# Substitutions in a nanobody against a putative phage metallopeptidase domain-containing protein

The target is a bacterial putative phage metallopeptidase domain-containing protein: MAKLKSQRLEWEKAEDITHSLREILLKLDLPHIDPYRIFCFRTQGSKSRSYARIWSFPKIFQTALNIKPAYVIEVLSRHFDKLDHDSKKKVLIHELLHIPKNFSGALLPHRSRSRHLGKLADKLFKEYKKISNS

The starting nanobody, numbered sequentially along its chain: QVQLQESGGGLVQPGGSLRLSCAASGFTFSSYQMSWVRQAPGEGREWVSSIRASDSFIFYAKSVKGRFTIARDNVKNTLYLLMDSLKSDDTAVYYCAKIRSVYKGGGVSWGQGTQVTVSS

This is the structural model for those sequences.
Amino acid sequence: MAKLKSQRLEWEKAEDITHSLREILLKLDLPHIDPYRIFCFRTQGSKSRSYARIWSFPKIFQTALNIKPAYVIEVLSRHFDKLDHDSKKKVLIHELLHIPKNFSGALLPHRSRSRHLGKLADKLFKEYKKISNS
Amino acid sequence: QVQLQESGGGLVQPGGSLRLSCAASGFTFSSYQMSWVRQAPGEGREWVSSIRASDSFIFYAKSVKGRFTIARDNVKNTLYLLMDSLKSDDTAVYYCAKIRSVYKGGGVSWGQGTQVTVSS
């Protein structure tokens, strides 16, 4: 019997993901998304099967702290880092689609739109590929 | 209806400079993200640079950063690419591209291209 190793969650800034998101925003034109208000992290040690997450910033916290709306996108290194280049881009496009057009710090409801977001992400990935092969 | 006409290409020696222009008509130029994309013989298209309409955010491909400058003139409806320190690897047909917002159906409108040749 192999021992299960306990892991601590470690977050580090992911400049590679920041650059990928900015490239996506400029190839696809998602004009409501402020590239300077999306903060990217890589998470080590997560047991989640997810590839990535997007975090909201609730309005009450924005008001209490007097801070503009922002989002955090984290990639979960265990599974995300094993993806090929195209799959990584699809995952990141999908996370961006949760951001509403008013860039409020809220997220679009996942359950009510999950089927449409998946199809839209696939369509956007095809558009992303049309502009360039890089 | 949409028309994009590139110009300013030519033959230049390594280390030289060129300025490409793209005259746009048939749409509200100031409302759209614009891009430069290049294609070398026998290769796929390589994105070079984009400039957003909403906030004029600019991003460059790693291969051209620090050497190329994208700009737009919304009064003259013209997109520019100032290319400095040209290298043989920059030899390609350069296309102007209009990027339609994905929320308006997506898609890319292309110009006819202008040839840039960098040879010693």
């Amino acid at each position: 019997m192999a021992k299960l190793k306990s892991q601590r969650l470690e977050w580090e800034k992911a400049e590679d993901i920041t650059h990928s998101l900015r490239e996506i925003l400029l190839k696809l034109d998602l004009p409501h998304i402020d590239p300077y208000r999306i903060f990217c992290f890589r998470t080590q040690g997560s047991k989640s099967r997810s590839y990535a997450r997007i975090w909201s910033f609730p309005k009450i916290f924005q008001t209490a702290l007097n801070i503009k709306p922002a989002y955090v996108i984290e990639v979960l290194s265990r599974h995300f880092d094993k993806l090929d280049h195209d799959s990584k881009k699809k995952v990141l496009i999908h996370e961006l689609l949760h951001i509403p057009k008013n860039f409020s710090g809220a997220l679009l409801p996942h359950r009510s739109r999950s089927r449409h977001l998946g199809k839209l992400a696939d369509k956007l990935f095809k558009e992303y590929k049309k502009i360039s092969n890089s | 209806q949409v028309q994009l006409q590139e110009s300013g290409g030519g033959l230049v020696q390594p280390g030289g400079s060129l300025r490409l222009s793209c005259a746009a008509s048939g749409f509200t130029f100031s409302s759209y993200q614009m891009s430069w994309v290049r294609q070398a013989p026998g290769e796929g298209r390589e994105w070079v640079s984009s400039i957003r309409a909403s906030d004029s955010f600019i991003f460059y491909a790693k291969s051209v950063k620090g050497r190329f400058t994208i700009a737009r003139d919304n009064v003259k409806n013209t997109l520019y690419l100032l290319m400095d320190s040209l290298k043989s690897d920059d030899t390609a047909v350069y296309y102007c591209a209009k990027i339609r917002s994905v929320y308006k159906g997506g898609g890319v409108s292309w110009g006819q291209g202008t040839q840039v040749t960098v040879s010693s």

All structures and binding outcomes here are computed predictions, not laboratory measurements.

1. Problem: How is p.Gln33Ser expected to compare with the starting design? In the binder's CDR1, Gln33 lies against target Leu26 and Asp29 and hydrogen-bonds to the Leu26 backbone. Solution: Binding is likely improved, and this variant becomes the incumbent, the design on which further substitutions are made. Ser33 gives up Leu26 and hydrogen-bonds to Asp29, suggesting that a short hydroxyl side chain suits this acidic neighbour.

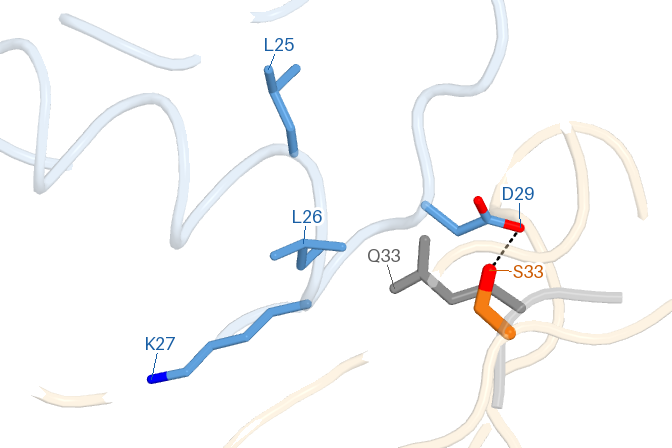
The p.Gln33Ser site, with the old side chain gray, the new one orange, and target residues, including Leu26 and Asp29, blue. The close-ups each come from a single predicted structure, whose polar contacts are dashed; the text follows the consensus of the predictions, so the two can differ.

2. Problem: Should p.Ser33Lys with p.Phe59Ser be prioritized? Binder Ser33 bonds to target Asp29, while Phe59 in CDR2 covers target His19, Arg22 and Leu26. Solution: No, predicted binding falls, and the incumbent stays. Lys33 trades the Asp29 hydrogen bond for bonds to the backbone of target Leu25 and Leu28, and Ser59 hardly reaches Leu26. Uncovering that leucine may contribute, though neither substitution is tested alone.

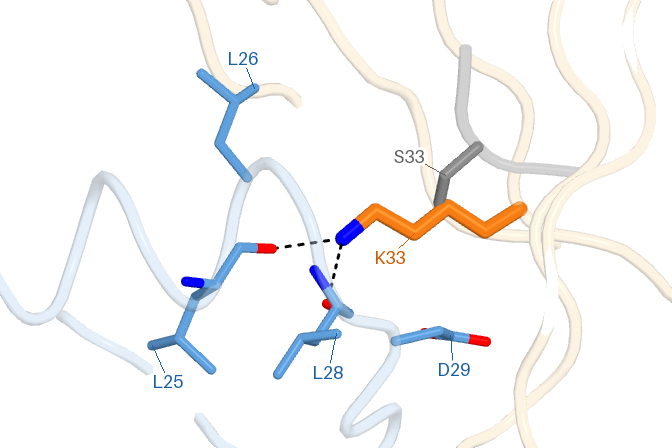
The p.Ser33Lys site with target Leu25, Leu26, Leu28 and Asp29.

3. Problem: Do p.Ser50Asn, p.Ile58Lys and p.Arg100Met together affect binding? Binder Ser50 rests against target Leu26, Ile58 grazes it, and Arg100 has no steady partner. Solution: They seem to: modelled binding weakens, so the incumbent stays. Asn50 still meets Leu26, while Lys58 and Met100 only brush the target. The binder shifts, and its framework Arg45 loses hydrogen bonds to target Lys130 and Asn133, a plausible source of the cost.

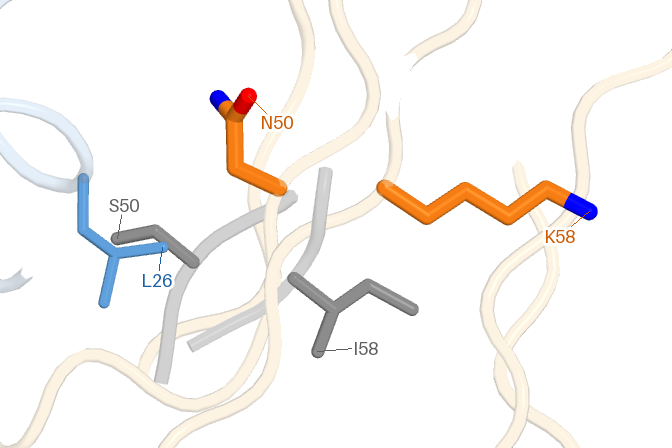
The p.Ser50Asn and p.Ile58Lys sites with target Leu26.

4. Problem: Do p.Ser54Asn, p.Asp55Asn and p.Val108Thr make a gain-of-binding variant? Binder Ser54 skims target Pro31, Asp55 makes no lasting contact, and Val108 brushes target Lys130 and Ile131. Solution: No, predicted binding drops sharply, and the incumbent stays. The variant cannot be placed reliably on the target, and the light original contacts do not explain so large a loss.

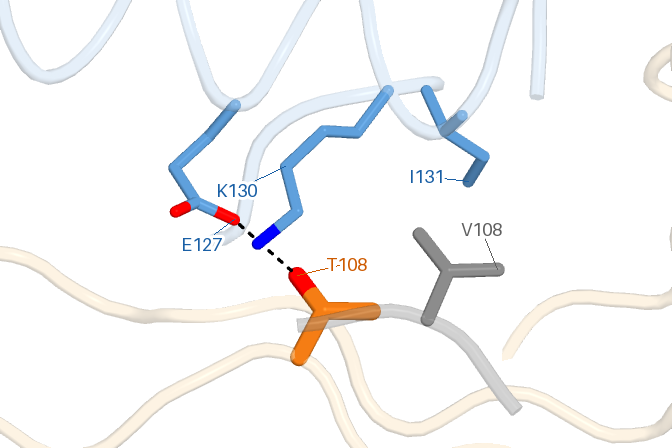
The p.Val108Thr site with target Glu127, Lys130 and Ile131.

5. Problem: Is there any binding penalty from p.Val102Ile? In the binder's CDR3, Val102 touches target Leu28, Leu124 and Glu127 and shares a backbone hydrogen bond with Leu28. Solution: Yes, a penalty is predicted, and valine stays. Ile102 keeps Leu124 and Glu127 but loses both its packing and its bond with Leu28. In this version of the loop, the extra carbon may nudge the backbone away.

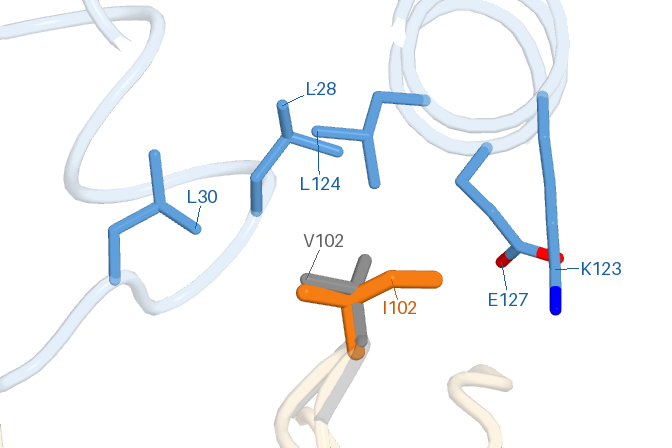
The p.Val102Ile site with target Leu28, Leu124 and Glu127.

6. Problem: How should p.Val102Trp with p.Tyr103Leu fare against the incumbent? Binder Val102 meets target Leu28, Leu124 and Glu127, and Tyr103 meets target Leu30, Pro31, His32 and Lys101. Solution: Binding is likely improved, and both substitutions carry forward. Trp102 lies against target Leu30, Leu120 and Leu124, pairing its backbone with those of Leu28 and Asp29, while Leu103 retains only Pro31. Filling the leucine-rich patch may outweigh the lost tyrosine contacts, but the two effects are not separated.

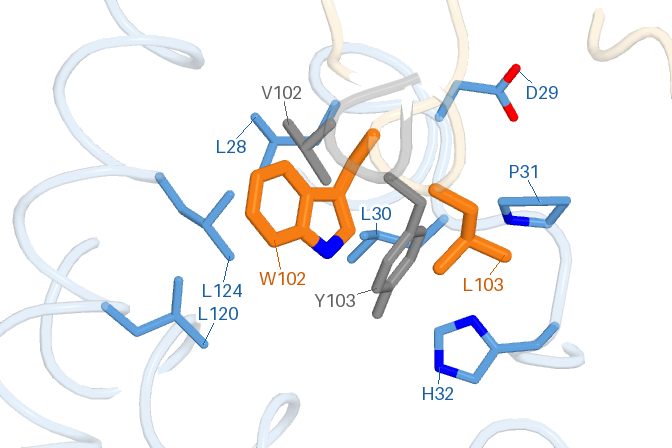
The p.Val102Trp and p.Tyr103Leu sites with target Leu28, Leu30, Pro31, Leu120 and Leu124.

7. Problem: Does p.Ile99His deserve priority when choosing binders to make? Ile99, in CDR3, leans on target Ile131. Solution: No, computed binding falls steeply, and isoleucine stays. The binder shifts, with His99 touching target Pro31 and bonding to the Leu25 backbone, and binder Arg45 loses its bonds to target Asn133. A polar ring is probably a poor replacement in the nonpolar contact with Ile131.

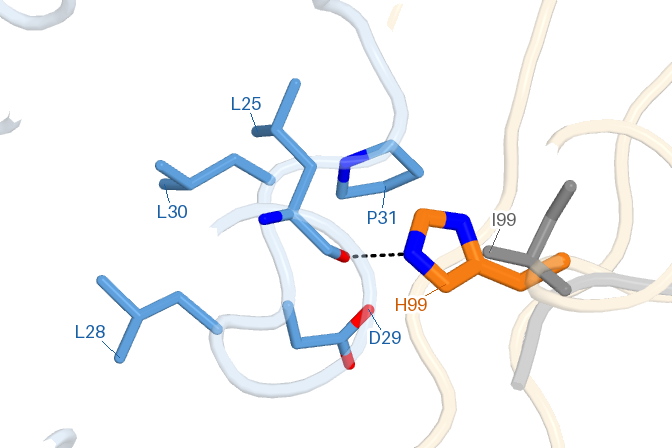
The p.Ile99His site with target Leu25 and Pro31, the old binder laid onto the new pose.

8. Problem: Does p.Phe59Leu affect how the nanobody binds? Its Phe59 lies along a target helix at His19, Arg22 and Leu26. Solution: It doesn't appear to: predicted binding is about the same, so the incumbent keeps phenylalanine. Leu59 holds the same partners and adds target Glu23. This position seems to need hydrophobic bulk, but not necessarily an aromatic ring.

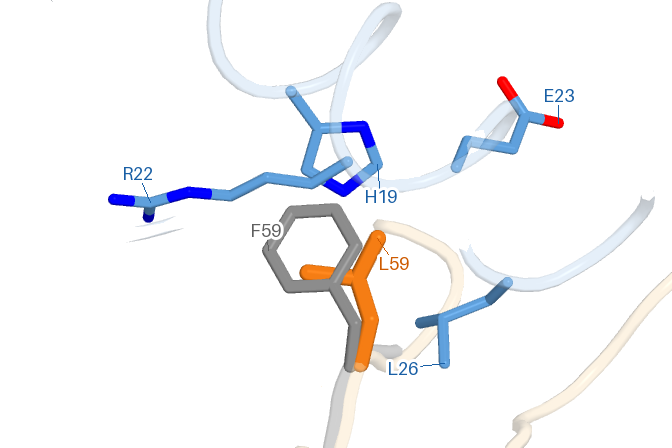
The p.Phe59Leu site with target His19, Arg22, Glu23 and Leu26.

9. Problem: Should p.Ser33Gln with p.Leu103Phe count as a gain-of-binding variant? Binder Ser33 hydrogen-bonds to target Asp29, and Leu103 touches target Pro31. Solution: No, a large loss is predicted, and the incumbent stays. There is no dependable pose to inspect. Restoring glutamine reverses variant 1 and may cost the Asp29 bond, but the bulkier Phe103 could also contribute.

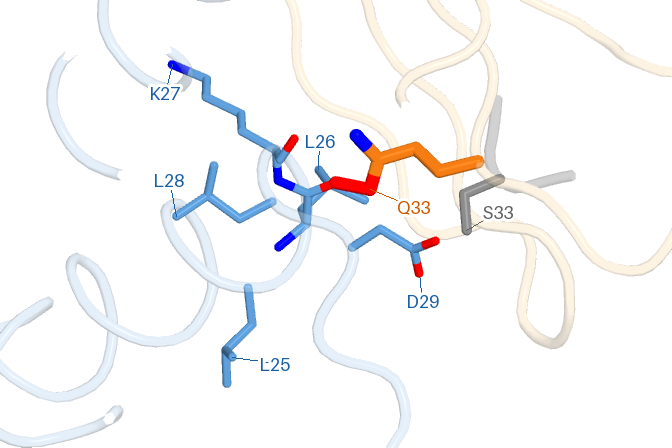
The p.Ser33Gln site with target Leu25 through Asp29.

10. Problem: Is there a penalty for combining p.Ser35Gly, p.Arg52Tyr and p.Leu103Gly? Binder Ser35 grazes target Ile131, and Leu103 meets target Pro31. Arg52, in CDR2, lies across target Leu26 and hydrogen-bonds to the backbone of Leu30 and Ile33. Solution: Yes, a heavy one is predicted, and the incumbent stays. The binder's placement is uncertain. Tyrosine probably cannot reproduce arginine's bonds, and the glycines may loosen the binder, but no single cause is isolated.

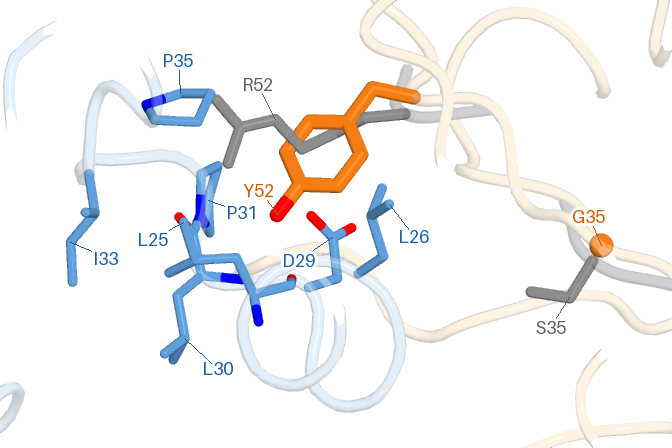
The p.Arg52Tyr and p.Ser35Gly sites with target Leu26, Leu30 and Ile33, the variant laid onto the earlier design's pose.

11. Problem: What is the expected outcome of p.Ile99Leu with p.Trp102Leu? Binder Ile99 contacts target Ile131, and Trp102 covers target Leu30, Leu120 and Leu124. Solution: Binding is likely much impaired relative to the incumbent, which stays. No trustworthy pose emerges. Both replacements are hydrophobic, so size or branching presumably matters at one or both positions.

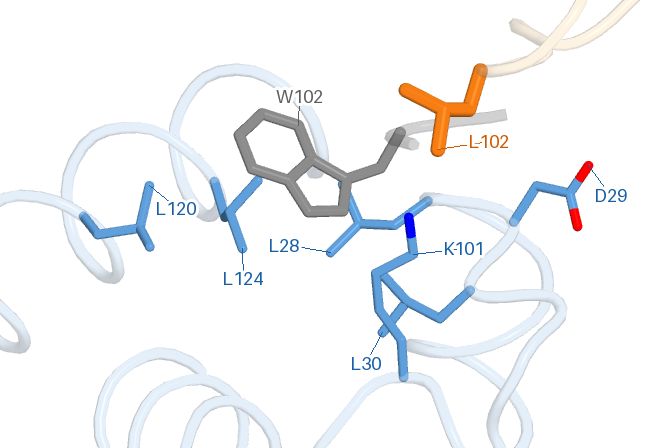
The p.Trp102Leu site with target Leu30, Leu120 and Leu124, the variant laid onto the earlier design's pose.

12. Problem: Should a variant with p.Arg52Ile, p.Phe59Glu and p.Trp102Ile be prioritized? Binder Arg52 bonds to the target backbone at Leu30 and Ile33, Phe59 covers target His19, Arg22 and Leu26, and Trp102 occupies the leucine patch. Solution: No, predicted binding falls far, and the incumbent stays. In a shifted pose, Ile52 and Glu59 meet target His19, while Ile102 moves to target His32, Asp34 and Phe103. Removing arginine's bonds and bringing a charge near Leu26 may unseat CDR2.

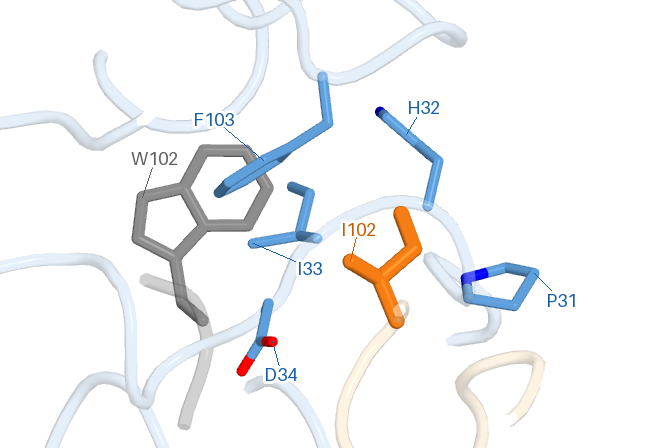
The p.Trp102Ile site with target His32, Asp34 and Phe103, the old binder laid onto the new pose.

13. Problem: Does p.Ser54Trp with p.Trp102Ile alter binding? Binder Ser54 just reaches target Pro31, and Trp102 contacts target Leu30, Leu120 and Leu124. Solution: It seems to: modelled binding weakens greatly, and the incumbent stays. Trp54 presses on Pro31, and Ile102 meets target Leu28, Leu30, Leu124 and Glu127, keeping the backbone bond to Leu28 but not Asp29. Binder Arg45 loses its bonds to target Asn133, hinting that the changes disturb the wider fit.

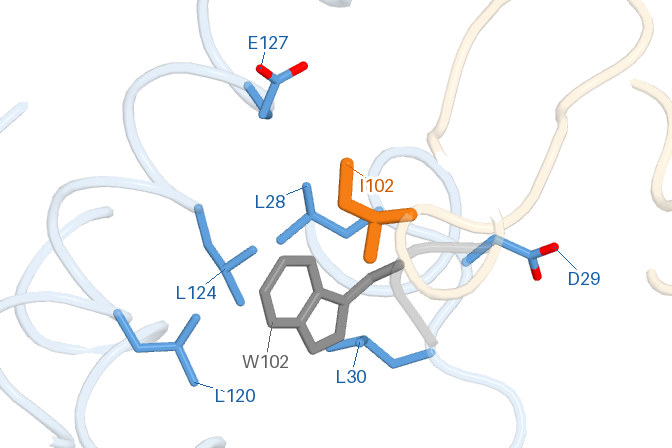
The p.Trp102Ile site with target Leu28, Leu30, Leu120 and Leu124.

14. Problem: Do p.Ser56Gly, p.Phe59Leu and p.Trp102Ile add up to a gain of binding? Binder Ser56 has no steady partner, Phe59 touches target His19, Arg22 and Leu26, and Trp102 fills the leucine patch. Solution: Yes, a gain is predicted, and all three enter the incumbent. Leu59 adds target Glu23, and Ile102 has the same partners as in variant 13, while binder Leu103 gains target Leu30. Gly56 makes no steady contact but might relax the CDR2 turn. No substitution earns the credit alone, though the contrast casts suspicion on Trp54 in variant 13.

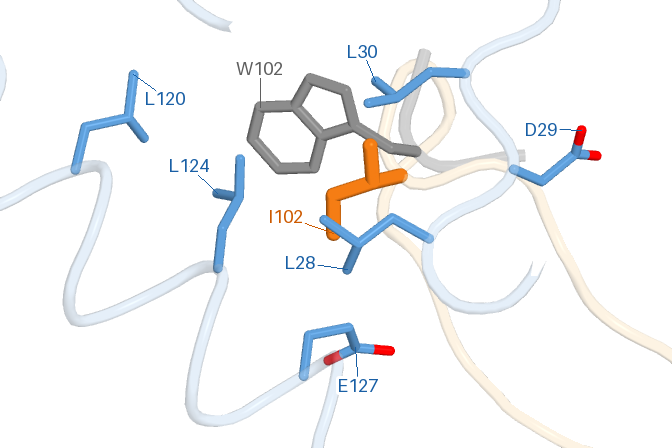
The p.Trp102Ile site with target Leu28, Leu30, Leu124 and Glu127.

15. Problem: Does p.Arg52Leu carry a binding penalty? Binder Arg52 rests on target Leu26 and bonds to the backbone of Leu30 and Ile33. Solution: Yes, a large one is predicted, and arginine stays. The variant finds no reliable position on the target. Leucine's side chain cannot donate hydrogen bonds, so arginine's hold on the target loop is probably what goes missing.

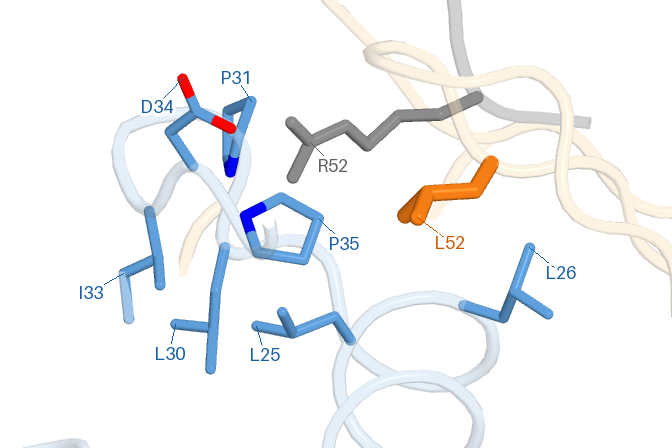
The p.Arg52Leu site with target Leu26, Leu30 and Ile33.

16. Problem: What is expected from p.Leu59Phe, p.Ser101Asn and p.Gly107Ser together? Binder Leu59 touches target His19, Arg22, Glu23 and Leu26, Ser101 hydrogen-bonds to the backbone of target Asp29, and Gly107 skims target Glu127. Solution: Binding is likely severely impaired, and the incumbent stays. Phe59 keeps the same partners, and Ser107 has no steady one. Asn101 bonds to Asp29 through its own backbone and touches target Pro31, while binder Leu103 loses Pro31 and His32. Since the exchange at 59 is neutral in variant 8, the CDR3 substitutions are the likelier cause.

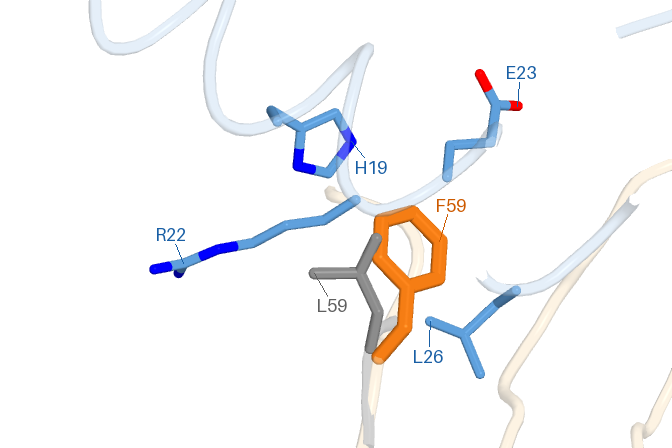
The p.Leu59Phe site with target His19, Arg22, Glu23 and Leu26.

17. Problem: Is p.Ser101Tyr worth prioritizing? Binder Ser101 sits against target Asp29 and bonds to its backbone. Solution: No, predicted binding falls sharply, and serine stays. Tyr101 meets target Pro31 instead, and neighbouring Ile102 loses target Leu28 and Leu30, including the backbone bond. The large ring probably pushes CDR3 out of place.

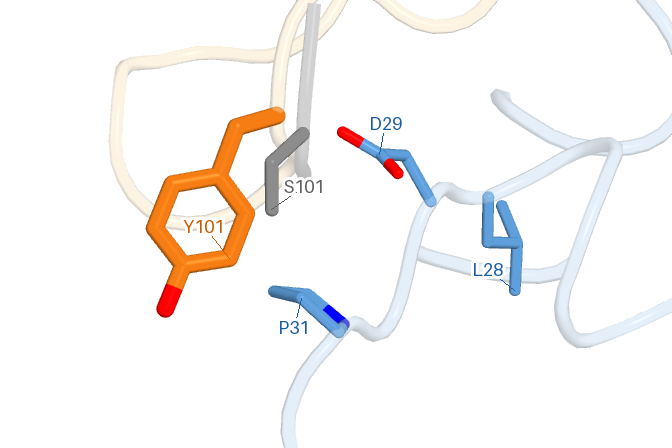
The p.Ser101Tyr site with target Leu28, Asp29 and Pro31.

The best design overall is variant 14, which differs from the start by p.Gln33Ser, p.Ser56Gly, p.Phe59Leu, p.Val102Ile and p.Tyr103Leu. It is predicted to bind far better than the start, with a confidently modelled interface.

Its sequence: QVQLQESGGGLVQPGGSLRLSCAASGFTFSSYSMSWVRQAPGEGREWVSSIRASDGFILYAKSVKGRFTIARDNVKNTLYLLMDSLKSDDTAVYYCAKIRSILKGGGVSWGQGTQVTVSS

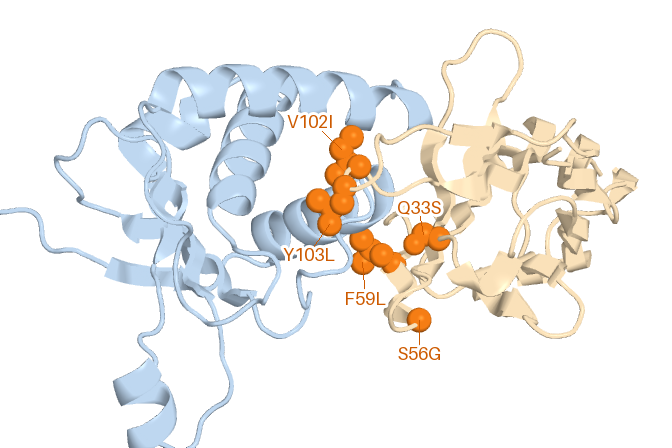
The whole final complex, with the target pale blue, the binder pale orange, and side chains that differ from the start as orange spheres.

The predictions favor a binder that hydrogen-bonds to the target loop from Asp29 to Ile33 and covers the nonpolar surfaces beside it. For the bonds, they favor small serines at binder positions 33 and 101, both facing target Asp29, and arginine at 52 to reach the loop's backbone. Framework Arg45 holds the target's C-terminal end and loses bonds there in several poorer variants.

For packing, they favor leucine or phenylalanine at binder position 59, joining Phe57 over target Leu26, and isoleucine at 99 against target Ile131. Binder position 102 takes a hydrophobic side chain near target Leu30 and Leu124, with its backbone bonded to Leu28. Context matters here: tryptophan and isoleucine each appear in improved designs with Leu103, yet isoleucine trails valine beside Tyr103.

The predictions argue against replacing binder Arg52, putting histidine at 99 or adding bulk at 101. Polar residues at 59 and tryptophan at 54 also look unfavorable, though that evidence comes only from combined substitutions.